# Questions and Answers on an Antibody Fv Against the NrdR ATP-Cone Domain

What stands out on this target? One helix carries an arginine, a positive charge that an acidic side chain can answer. The target is the ATP-cone domain of the transcriptional repressor NrdR from *Halorhodospira halophila*. NrdR proteins repress bacterial ribonucleotide reductase genes.

Target sequence: PRVVKSDGRREAFDEDKLRLGFRRALEKRPVATEAVEAAVRRVCKRVSGAGEREVAANVIGEYVMEELRELDVVAYVRFASVYRRFEDVGA

Starting antibody Fv: VH: EVQLVESGGGLVQPGGSLRLSCAASGFTFSISEMHWVRQAPGKGLEWVAYISLLEGDIYYADSVKGRFTISADTSKNTAYLQMNSLRAEDTAVYYCAREDLRERYYFDDDVYWGQGTLVTVSS VL: DIQMTQSPSSLSASVGDRVTITCRASQSSTILVAWYQQKPGKAPKLLIYSNSNLQSGVPSRFSGSRSGTDFTLTISSLQPEDFATYYCQQINAPPRWTFGQGTKVEIK

Predicted complex (target, then binder):
């Protein structure tokens, strides 16, 4: 599917971009590579399984946040604070 | 509009010190990732340093580690590069660049560059 | 660190030619690659981000792709304003940028 960015741009969904996002959020956290890969696969399934031609980037952000909550609460809190701050500031 | 303006470049002798500034406007500085990248005359781009203003993480290229220090003052929307023990090979145009933390979460991925400031290290 | 080996270092081409520039990553780990265009005396200009996405305002003749550890920038029909130096860039975790050595595209 296509990912719709907040400024209206569209890009193809990229599993590698998603994986890098998890790795950055979980940097220096004690989370196994296997667990990260499983989380990536679950998000990919949700994105493709919805059957929509397009998915909003912030919806993917919410899926990532749900997975981080299960993986590492510290990473989740940091991610959530960035996400909320961006929602307030970014247009 | 996003603007990054580097300043502080100039001529300095080997072993000397110089402090570069990158004044930022047009975006939320406190959640930005700031980079310094340099380009020696006639050469390619070389990444130098990184700071996350929200998370406080800092990384350096091996070629400058121990000699350069990146920092920022969020009250002035300015990033800095303190360069000590300068060598001839540090001669370059120094660019600051801004990366948005949104890249990790499928938000906007824009990278903005300043116009650069020249540092010449010569006897 | 992940090294990006860019080839060719230079090439000569005519207006209308298809031009291909390649960067190879030293590791097979997760990598996002960006491509930049730089003209003399100017800061680099972002063309392609996240391997294959066109930056706003960049002509559709530019495209990017990935195959394993090989990343490719293609200009489908070279235009006079495309004569410049091109760089690939990778982002890793922790956040570090590494640039390819550059490819100078010159008029034949």
């Amino acid at each position: 599917p296509r990912v719709v960015k907040s400024d209206g741009r569209r890009e193809a969904f990229d599993e590698d971009k998603l994986r890098l996002g998890f790795r950055r959020a979980l940097e220096k956290r004690p989370v196994a590579t296997e667990a990260v890969e499983a989380a990536v696969r679950r998000v990919c399934k949700r994105v493709s399984g919805a059957g929509e031609r397009e998915v909003a980037a912030n919806v993917i952000g919410e899926y990532v946040m749900e997975e981080l909550r299960e993986l590492d609460v510290v990473a989740y809190v940091r991610f959530a604070s960035v996400y909320r701050r961006f929602e307030d500031v970014g247009a | 509009e996003v603007q990054l303006v580097e300043s502080g470049g100039g001529l300095v002798q080997p072993g000397g010190s110089l402090r570069l500034s990158c004044a930022a406007s047009g975006f939320t500085f406190s959640i930005s990732e700031m980079h310094w990248v340099r380009q020696a005359p006639g050469k390619g781009l070389e990444w130098v340093a990184y700071i996350s203003l929200l998370e406080g993480d800092i990384y350096y290229a091996d070629s400058v580690k121990g000699r350069f220090t990146i920092s920022a003052d969020t009250s002035k929307n300015t990033a800095y590069l303190q360069m000590n023990s300068l060598r001839a090979e540090d001669t370059a145009v120094y660019y600051c660049a801004r990366e948005d933390l949104r890249e990790r979460y499928y938000f906007d991925d824009d990278v903005y560059w300043g116009q650069g400031t020249l540092v010449t290290v010569s006897s | 660190d992940i090294q990006m080996t860019q080839s060719p270092s230079s090439l000569s081409a005519s207006v209308g030619d298809r031009v291909t520039i390649t960067c190879r990553a030293s590791q097979s780990s997760t990598i996002l690659v960006a491509w930049y265009q730089q003209k003399p005396g100017k800061a680099p200009k972002l063309l392609i981000y996240s391997n294959s996405n066109l930056q706003s305002g960049v002509p559709s003749r530019f495209s990017g792709s990935r195959s394993g550890t090989d990343f490719t920038l293609t200009i489908s029909s070279l235009q006079p304003e495309d004569f410049a130096t091109y760089y690939c860039q990778q982002i890793n975790a922790p956040p570090r940028w590494t640039f390819g050595q550059g490819t100078k595209v010159e008029i034949k």

That arginine is Arg24, and in the starting model H:Glu33 forms a salt bridge with it. The prefixes H: and L: mark the binder's heavy and light chains; residues without a prefix belong to the target. Numbering runs sequentially along each chain.

All structures and outcomes here are a prediction model's output; no assay has tested them. Each candidate puts its substitutions into the parent sequence, the best design so far, and replaces it only if predicted to bind better.

## 1. CDR-H3 and CDR-L1

What is H:Asp109Val, paired with L:Ser29Gly, likely to do to binding?

Result: Likely nothing; predicted binding is about the same, and the parent sequence stays. H:Asp109 has a salt bridge with Lys17 but sits near the like-charged Glu11, while valine holds no steady contact. L:Ser29 only grazes Arg23, and glycine loses that touch. H:Asp108 gains a salt bridge with Lys5, which may offset the lost one.

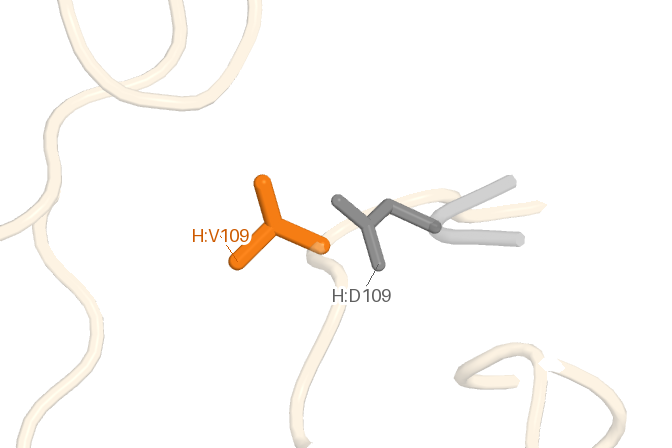
H:Asp109Val, with the old side chain in gray and the new one in orange; target residues are blue in these close-ups, but none is near enough to be drawn here. In every panel, a dashed line is a polar contact in that particular model; the text counts only contacts that most of the models share.

## 2. CDR-H3, CDR-L1 and CDR-L2

Would the variant with H:Arg102Ile, L:Thr30Ser and L:Ser50Gly bind the target better or worse than the parent sequence?

Result: Worse than the parent, by prediction, so it is dropped. H:Arg102 lies against Phe86, L:Ser50 lightly touches Asp14 and Lys17, and L:Thr30 has no steady contact. The model gives no dependable placement for the new side chains, so the contacts cannot say which substitution matters.

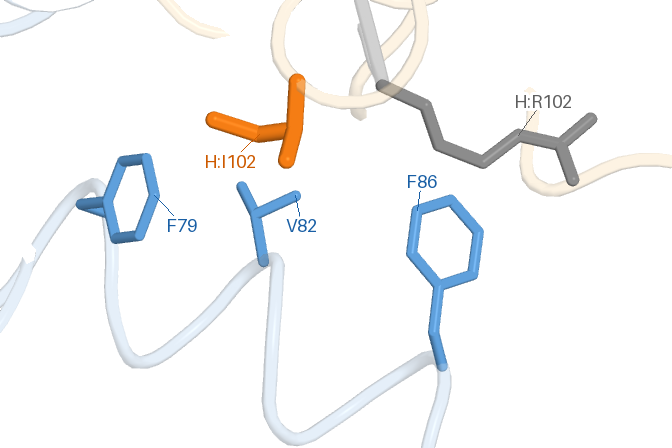
H:Arg102Ile near the target's Phe79, Val82 and Phe86.

## 3. CDR-H3, CDR-L1 and CDR-L2

Does binding to the target get worse or better with H:Arg102Asp, L:Leu32Lys and L:Asn53Leu?

Result: Much worse, most likely, and the parent sequence stays. L:Leu32 packs against Lys17 and Leu20, H:Arg102 against Phe86, and L:Asn53 against Glu11. The variant's own pose is too uncertain to read. One plausible contributor is L:Lys32, which would bring a positive charge close to Lys17.

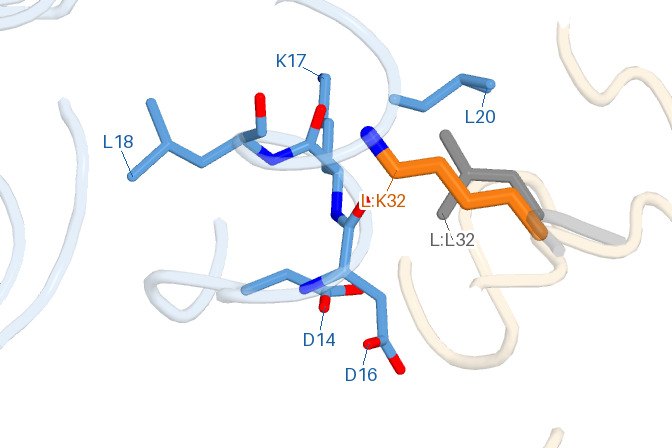
L:Leu32Lys laid onto the earlier design's pose, with the target's Asp14, Asp16, Lys17, Leu18 and Leu20.

## 4. CDR-H3

Does H:Tyr105Asn with H:Phe107Leu reduce binding to the target?

Result: No, predicted binding holds at about the same level, and the parent sequence stays. H:Tyr105 rests on Ala25 and Phe79; asparagine turns up against Tyr83 instead. H:Phe107 leans on Asn58, while leucine moves to Leu20. New contacts replace old ones at both positions, which may be why little changes.

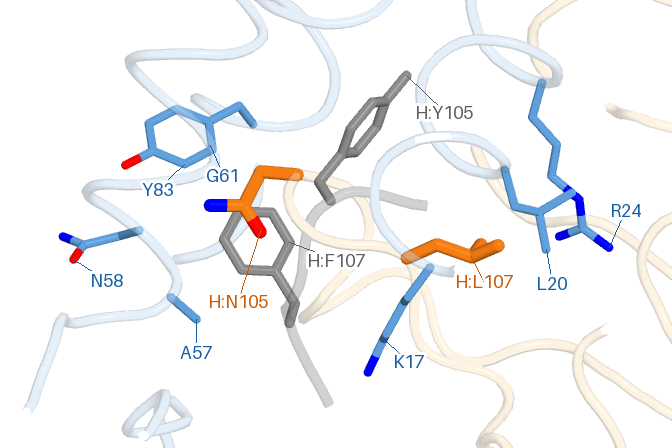
H:Tyr105Asn and H:Phe107Leu, with the target's Lys17, Leu20, Arg24, Ala57, Asn58, Gly61 and Tyr83.

## 5. CDR-H3

What is H:Tyr105Leu, paired with H:Asp108Glu, likely to do to binding?

Result: Likely enhance it; both substitutions carry forward into a new parent sequence. H:Tyr105 touches Ala25 and Phe79, whereas leucine packs against Val64, Met65 and Phe79, a greasy patch that plausibly suits a nonpolar side chain. H:Asp108 gives up its salt bridge with Arg9 and its closeness to Asp7; glutamate keeps hydrogen bonding to Ser6. The two shares cannot be separated.

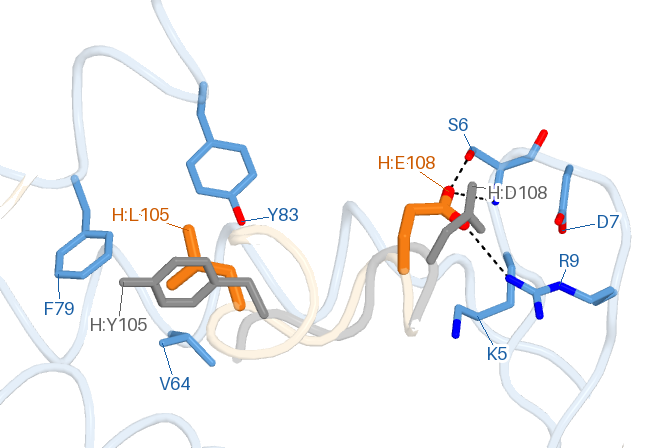
H:Tyr105Leu and H:Asp108Glu, with the target's Lys5, Ser6, Asp7, Arg9, Val64, Phe79 and Tyr83.

## 6. CDR-H3, CDR-L1 and CDR-L3

Would the variant with H:Leu101Arg, L:Thr30Ile and L:Ile91Val bind better or worse than the parent sequence?

Result: Far worse than the parent, by prediction, so none is kept. In this parent H:Leu101 has no steady contact, L:Thr30 packs on Asp16 and Arg19, and L:Ile91 brushes Leu20 and Arg24. The new pose is unreliable. Arginine at H:101 adds positive charge in the neighborhood of Arg24, a possible but unproven cause.

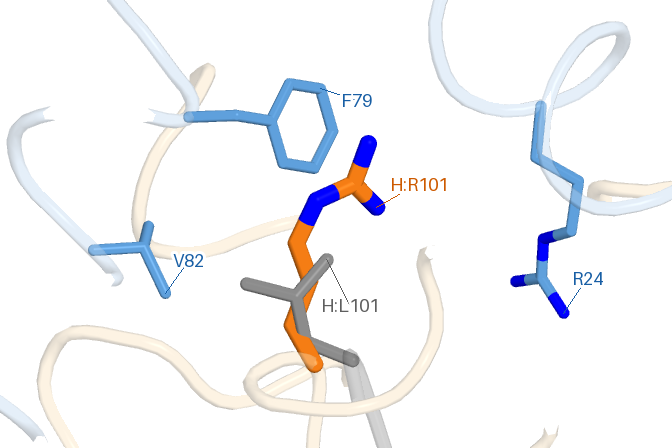
H:Leu101Arg, with the target's Arg24, Phe79 and Val82.

## 7. CDR-H2 and CDR-L3

Does binding get worse or better with H:Leu54Tyr and L:Asn92Ala?

Result: Worse, most likely, and the parent sequence stays. H:Leu54 packs on Arg78 and Phe79; tyrosine moves to Val82 and hydrogen-bonds to Ser81. L:Asn92 loses its backbone hydrogen bond to Arg24, and alanine merely skims Leu20 and Arg24. Either change could contribute, even though H:Arg102 regains Phe86.

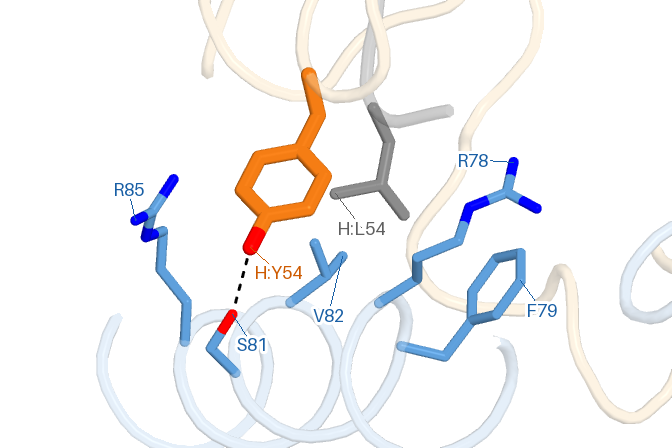
H:Leu54Tyr, with the target's Arg78, Phe79, Ser81, Val82 and Arg85.

## 8. CDR-H3 and CDR-L2

Does H:Asp109Val with L:Ser56Thr reduce binding to the target?

Result: Yes, it is predicted to reduce it greatly, and the parent sequence stays. H:Asp109 now has salt bridges with both Lys5 and Lys17, despite nearby Glu11. L:Ser56 scarcely reaches Arg9. The variant's pose is not trustworthy, but uncharged valine cannot pair with either lysine, which may cost more here than in the first candidate.

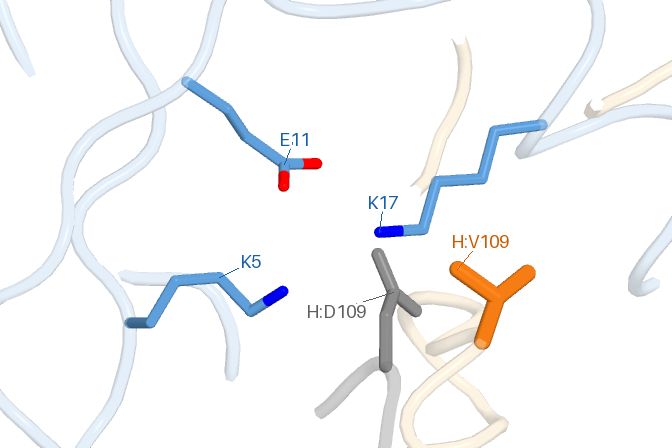
H:Asp109Val laid onto the earlier design's pose, with the target's Lys5, Glu11 and Lys17.

## 9. CDR-H2 and CDR-H3

What is H:Ile58Arg, paired with H:Leu105Ile, likely to do to binding?

Result: Likely diminish it, so the parent sequence stays. Position H:58 has no steady target contact before or after. Isoleucine at H:105 keeps leucine's contacts with Val64, Met65 and Phe79 and adds Gly61. L:Asn92 loses its backbone hydrogen bond to Arg24, but the contacts leave the decline largely unexplained.

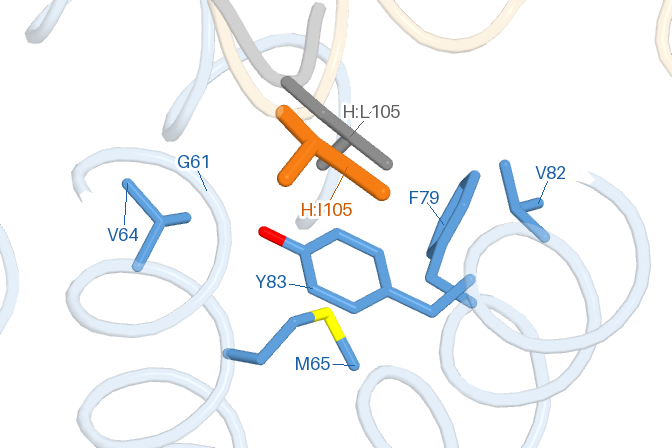
H:Leu105Ile, with the target's Gly61, Val64, Met65, Phe79, Val82 and Tyr83.

## 10. CDR-H3 and CDR-L2

Would the variant with H:Leu105Thr, H:Tyr106Phe and L:Ser56His bind better or worse than the parent sequence?

Result: Worse than the parent, by prediction, and nothing is kept. The whole pose shifts. Threonine at H:105 leaves Val64, Met65 and Phe79 for Ala57, Asn58 and Gly61. H:Tyr106 hydrogen-bonds to the backbone of Asp14 and packs on Val3, Phe13, Lys17, Leu18 and Ile60; phenylalanine, lacking the hydroxyl, loses that bond and keeps only Leu18 among those neighbors. L:His56 does gain packing on Arg9.

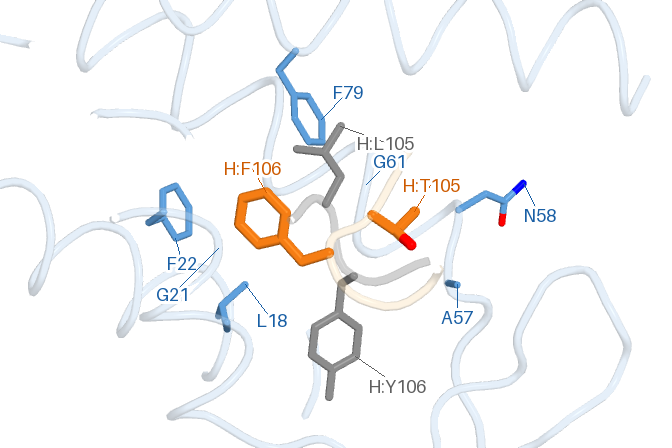
H:Tyr106Phe and H:Leu105Thr, with the target's Leu18, Gly21, Phe22, Ala57, Asn58, Gly61 and Phe79.

## 11. CDR-H2 and CDR-H3

Does binding get worse or better with H:Asp57Asn and H:Arg104Glu?

Result: Worse, most likely, and the parent sequence stays. H:Asp57 packs on Lys28 and forms a salt bridge with it; asparagine keeps only the packing. Being neutral, it gives up the charge pairing without adding nonpolar surface, a possible reason. Position H:104 shows no steady contact either way, and the L:Asn92 bond to Arg24 disappears.

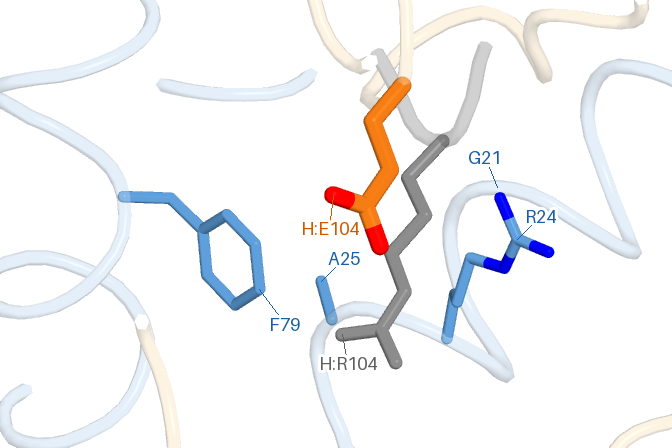
H:Arg104Glu, with the target's Gly21, Arg24, Ala25 and Phe79.

## 12. CDR-H2 and CDR-L1

Does the combination of H:Leu54Ile, H:Asp57Ala and L:Leu32His reduce binding to the target?

Result: Yes, predicted binding falls, and the parent sequence stays. H:Ile54 swaps Arg78 for Val82 while keeping Phe79. H:Ala57 loses the salt bridge with Lys28. L:His32 gains a hydrogen bond to Asp14 but gives up Leu20, and L:Arg66 loses its salt bridge with Asp16. The lost charge pairs may matter, though no one substitution can be blamed.

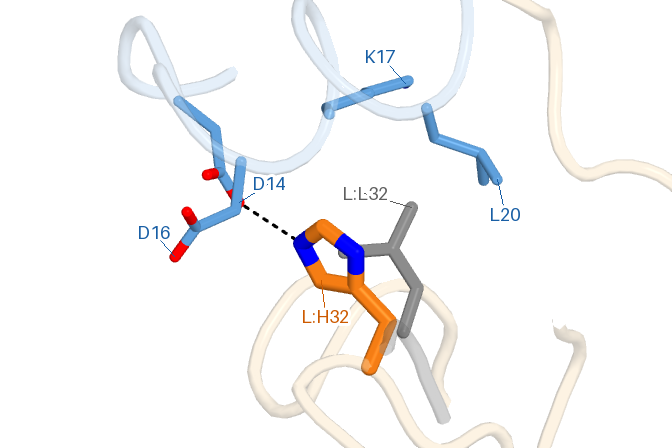
L:Leu32His, with the target's Asp14, Asp16, Lys17 and Leu20.

## 13. CDR-H2, CDR-H3 and CDR-L1

What are H:Glu55Asp, H:Tyr106Glu and L:Leu32Ile together likely to do to binding?

Result: Likely diminish it, so the parent sequence stays. H:Asp55 trades packing on Phe79 for a salt bridge with Arg78, and L:Ile32 keeps leucine's contacts with Lys17 and Leu20. H:Glu106 leaves tyrosine's site for Asn58 and Tyr83. A charged side chain probably fits poorly among Val3, Phe13, Leu18 and Ile60.

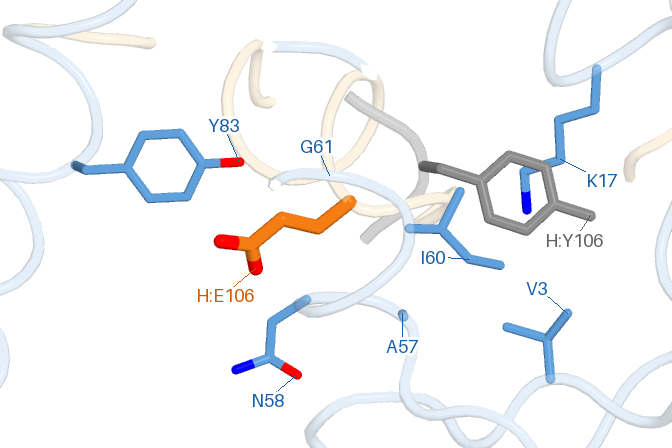
H:Tyr106Glu, with the target's Val3, Lys17, Ala57, Asn58, Ile60, Gly61 and Tyr83.

## 14. CDR-H3 and CDR-L2

Would the variant with H:Tyr106Asn and L:Asn53Ser bind better or worse than the parent sequence?

Result: Worse than the parent, by prediction, and neither is kept. Asparagine at H:106 reaches only Tyr83, giving up tyrosine's packing and its bond to the backbone of Asp14. H:Phe107 takes over contacts with Phe13, Leu18 and Ile60, perhaps only partly filling the gap left by the smaller side chain. L:53 grazes Glu11 either way.

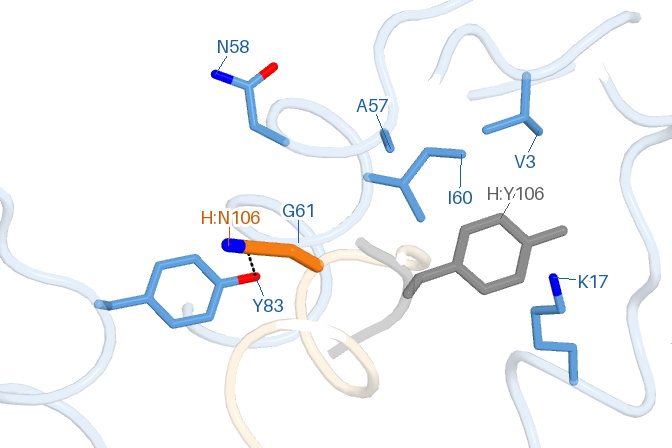
H:Tyr106Asn, with the target's Val3, Lys17, Ala57, Asn58, Ile60, Gly61 and Tyr83.

## 15. CDR-H2 and CDR-L1

Does binding get worse or better with H:Asp57Phe and L:Thr30Trp?

Result: Better, most likely; both substitutions join the parent sequence. H:Phe57 gives up the salt bridge with Lys28 but packs on Glu27 and Lys28. L:Thr30 touches Asp16 and Arg19; tryptophan packs on Arg19, Arg23, Val36 and Glu37, and hydrogen-bonds to Glu37. Larger aromatic surfaces may explain the gain, but the shares are not separable.

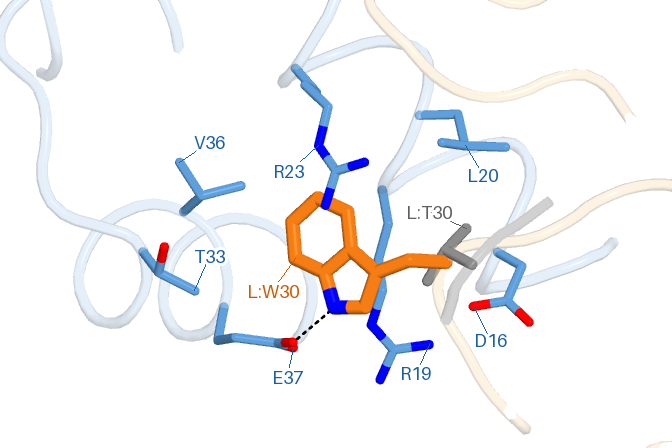
L:Thr30Trp, with the target's Asp16, Arg19, Leu20, Arg23, Thr33, Val36 and Glu37.

## 16. CDR-H3

Does the combination of H:Arg102Met, H:Glu103Tyr and H:Phe107Leu reduce binding to the target?

Result: No, it is predicted to increase it, and all three carry forward. H:Arg102 barely meets Val82, while methionine packs on Val82, Tyr83 and Phe86. H:Glu103 has no steady contact; tyrosine packs on Arg24 and hydrogen-bonds to it. H:Leu107 keeps Asn58 and adds Ala57, Tyr83 and Phe86. The added nonpolar contact plausibly helps.

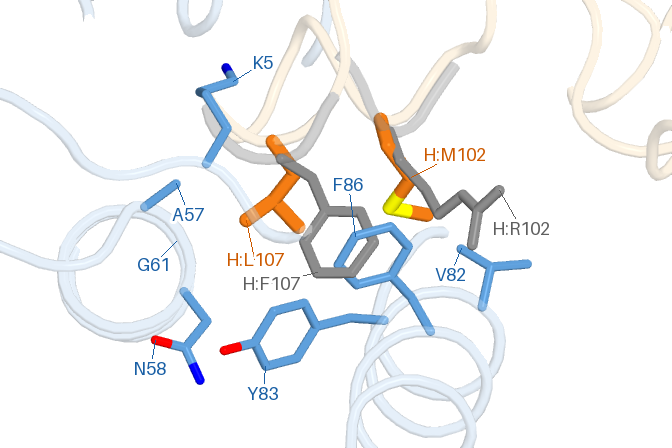
H:Phe107Leu and H:Arg102Met, with the target's Lys5, Ala57, Asn58, Gly61, Val82, Tyr83 and Phe86.

## 17. CDR-H1 and CDR-H2

What is H:Thr28Ile, paired with H:Leu54Ile, likely to do to binding?

Result: Likely diminish it, so the parent sequence stays. H:28 packs on Arg85 with either residue. H:Leu54 rests on Arg78 and Phe79, but isoleucine keeps only Arg78, a loss of nonpolar contact that may contribute. The backbone hydrogen bond from H:Tyr106 to Lys5 also goes.

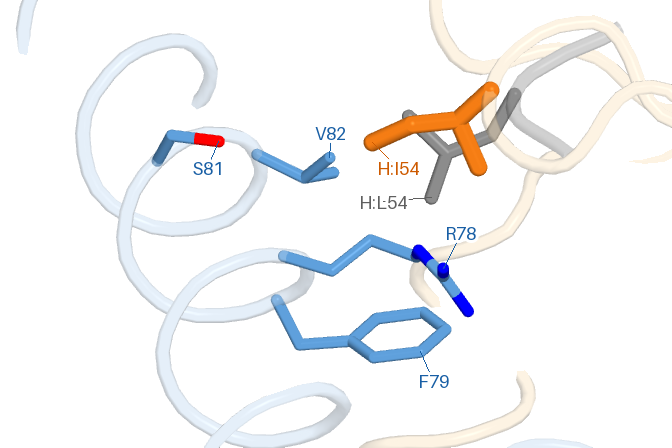
H:Leu54Ile, with the target's Arg78, Phe79, Ser81 and Val82.

## 18. CDR-H3

Would the variant with H:Leu105Tyr, H:Leu107Phe and H:Asp109Phe bind better or worse than the parent sequence?

Result: Far worse than the parent, by prediction, and nothing is kept. The pose shifts. H:Tyr105 drops Val64, Met65 and Tyr83 for Phe79. H:Phe107 leaves Ala57, Asn58, Tyr83 and Phe86 for Lys17 and Leu18. H:Phe109 cannot replace aspartate's salt bridges with Lys5 and Lys17, a likely part of the loss.

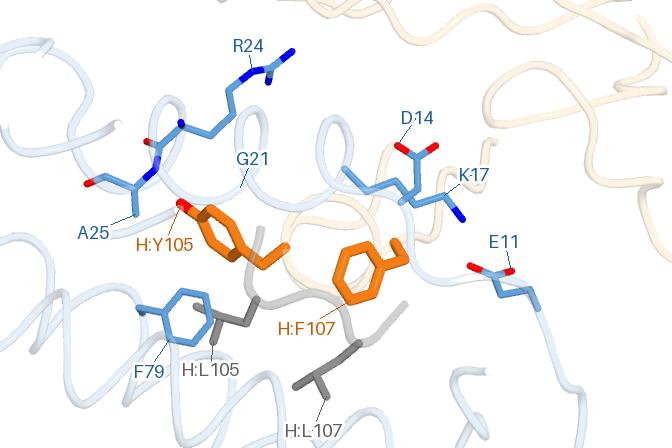
H:Leu105Tyr and H:Leu107Phe, with the target's Glu11, Asp14, Lys17, Gly21, Arg24, Ala25 and Phe79.

## The best design

Which sequence stands at the end? The parent sequence from candidate 16 does, predicted to bind far better than the start. It carries H:Asp57Phe, H:Arg102Met, H:Glu103Tyr, H:Tyr105Leu, H:Phe107Leu, H:Asp108Glu and L:Thr30Trp.

Final antibody Fv: VH: EVQLVESGGGLVQPGGSLRLSCAASGFTFSISEMHWVRQAPGKGLEWVAYISLLEGFIYYADSVKGRFTISADTSKNTAYLQMNSLRAEDTAVYYCAREDLMYRLYLEDDVYWGQGTLVTVSS VL: DIQMTQSPSSLSASVGDRVTITCRASQSSWILVAWYQQKPGKAPKLLIYSNSNLQSGVPSRFSGSRSGTDFTLTISSLQPEDFATYYCQQINAPPRWTFGQGTKVEIK

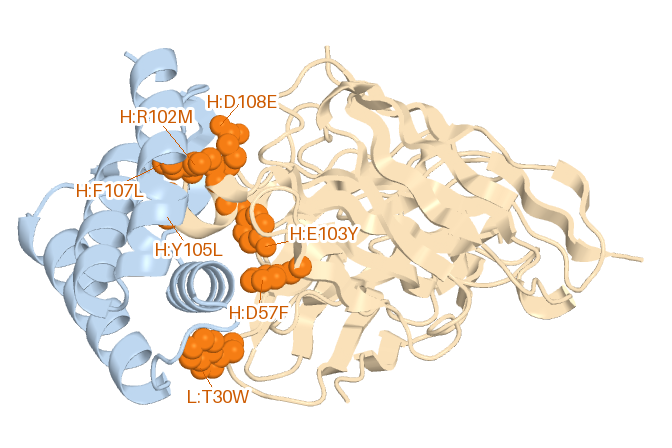
The whole final complex, with the target in pale blue, the binder in pale orange and the side chains that differ from the start as orange spheres.

## What does this target want from a binder?

The predictions favor a CDR-H3 that is mostly nonpolar, with charge in chosen places. Every candidate combines substitutions, so these lessons are tendencies.

Leucine is favored at H:105, against Val64 and Met65, and at H:107, against Ala57 and Phe86. Methionine at H:102 suits Val82, Tyr83 and Phe86. Tyrosine looks best kept at H:106, since phenylalanine, glutamate and asparagine all come with losses. H:Tyr103 and H:Glu33 both engage Arg24.

Aspartate at H:109 answers Lys5 and Lys17. Valine there is neutral in one setting and accompanies a large loss in another, so its value depends on context.

At the edges, leucine is favored at H:54 and L:32, and the broad aromatics H:Phe57 and L:Trp30 appear in the best design. Small or neutral replacements for the original H:Asp57 do not help.

What is best avoided? Arginine at H:101, lysine at L:32, and polar or charged replacements for H:Tyr106 all appear in candidates predicted to be worse, though never alone.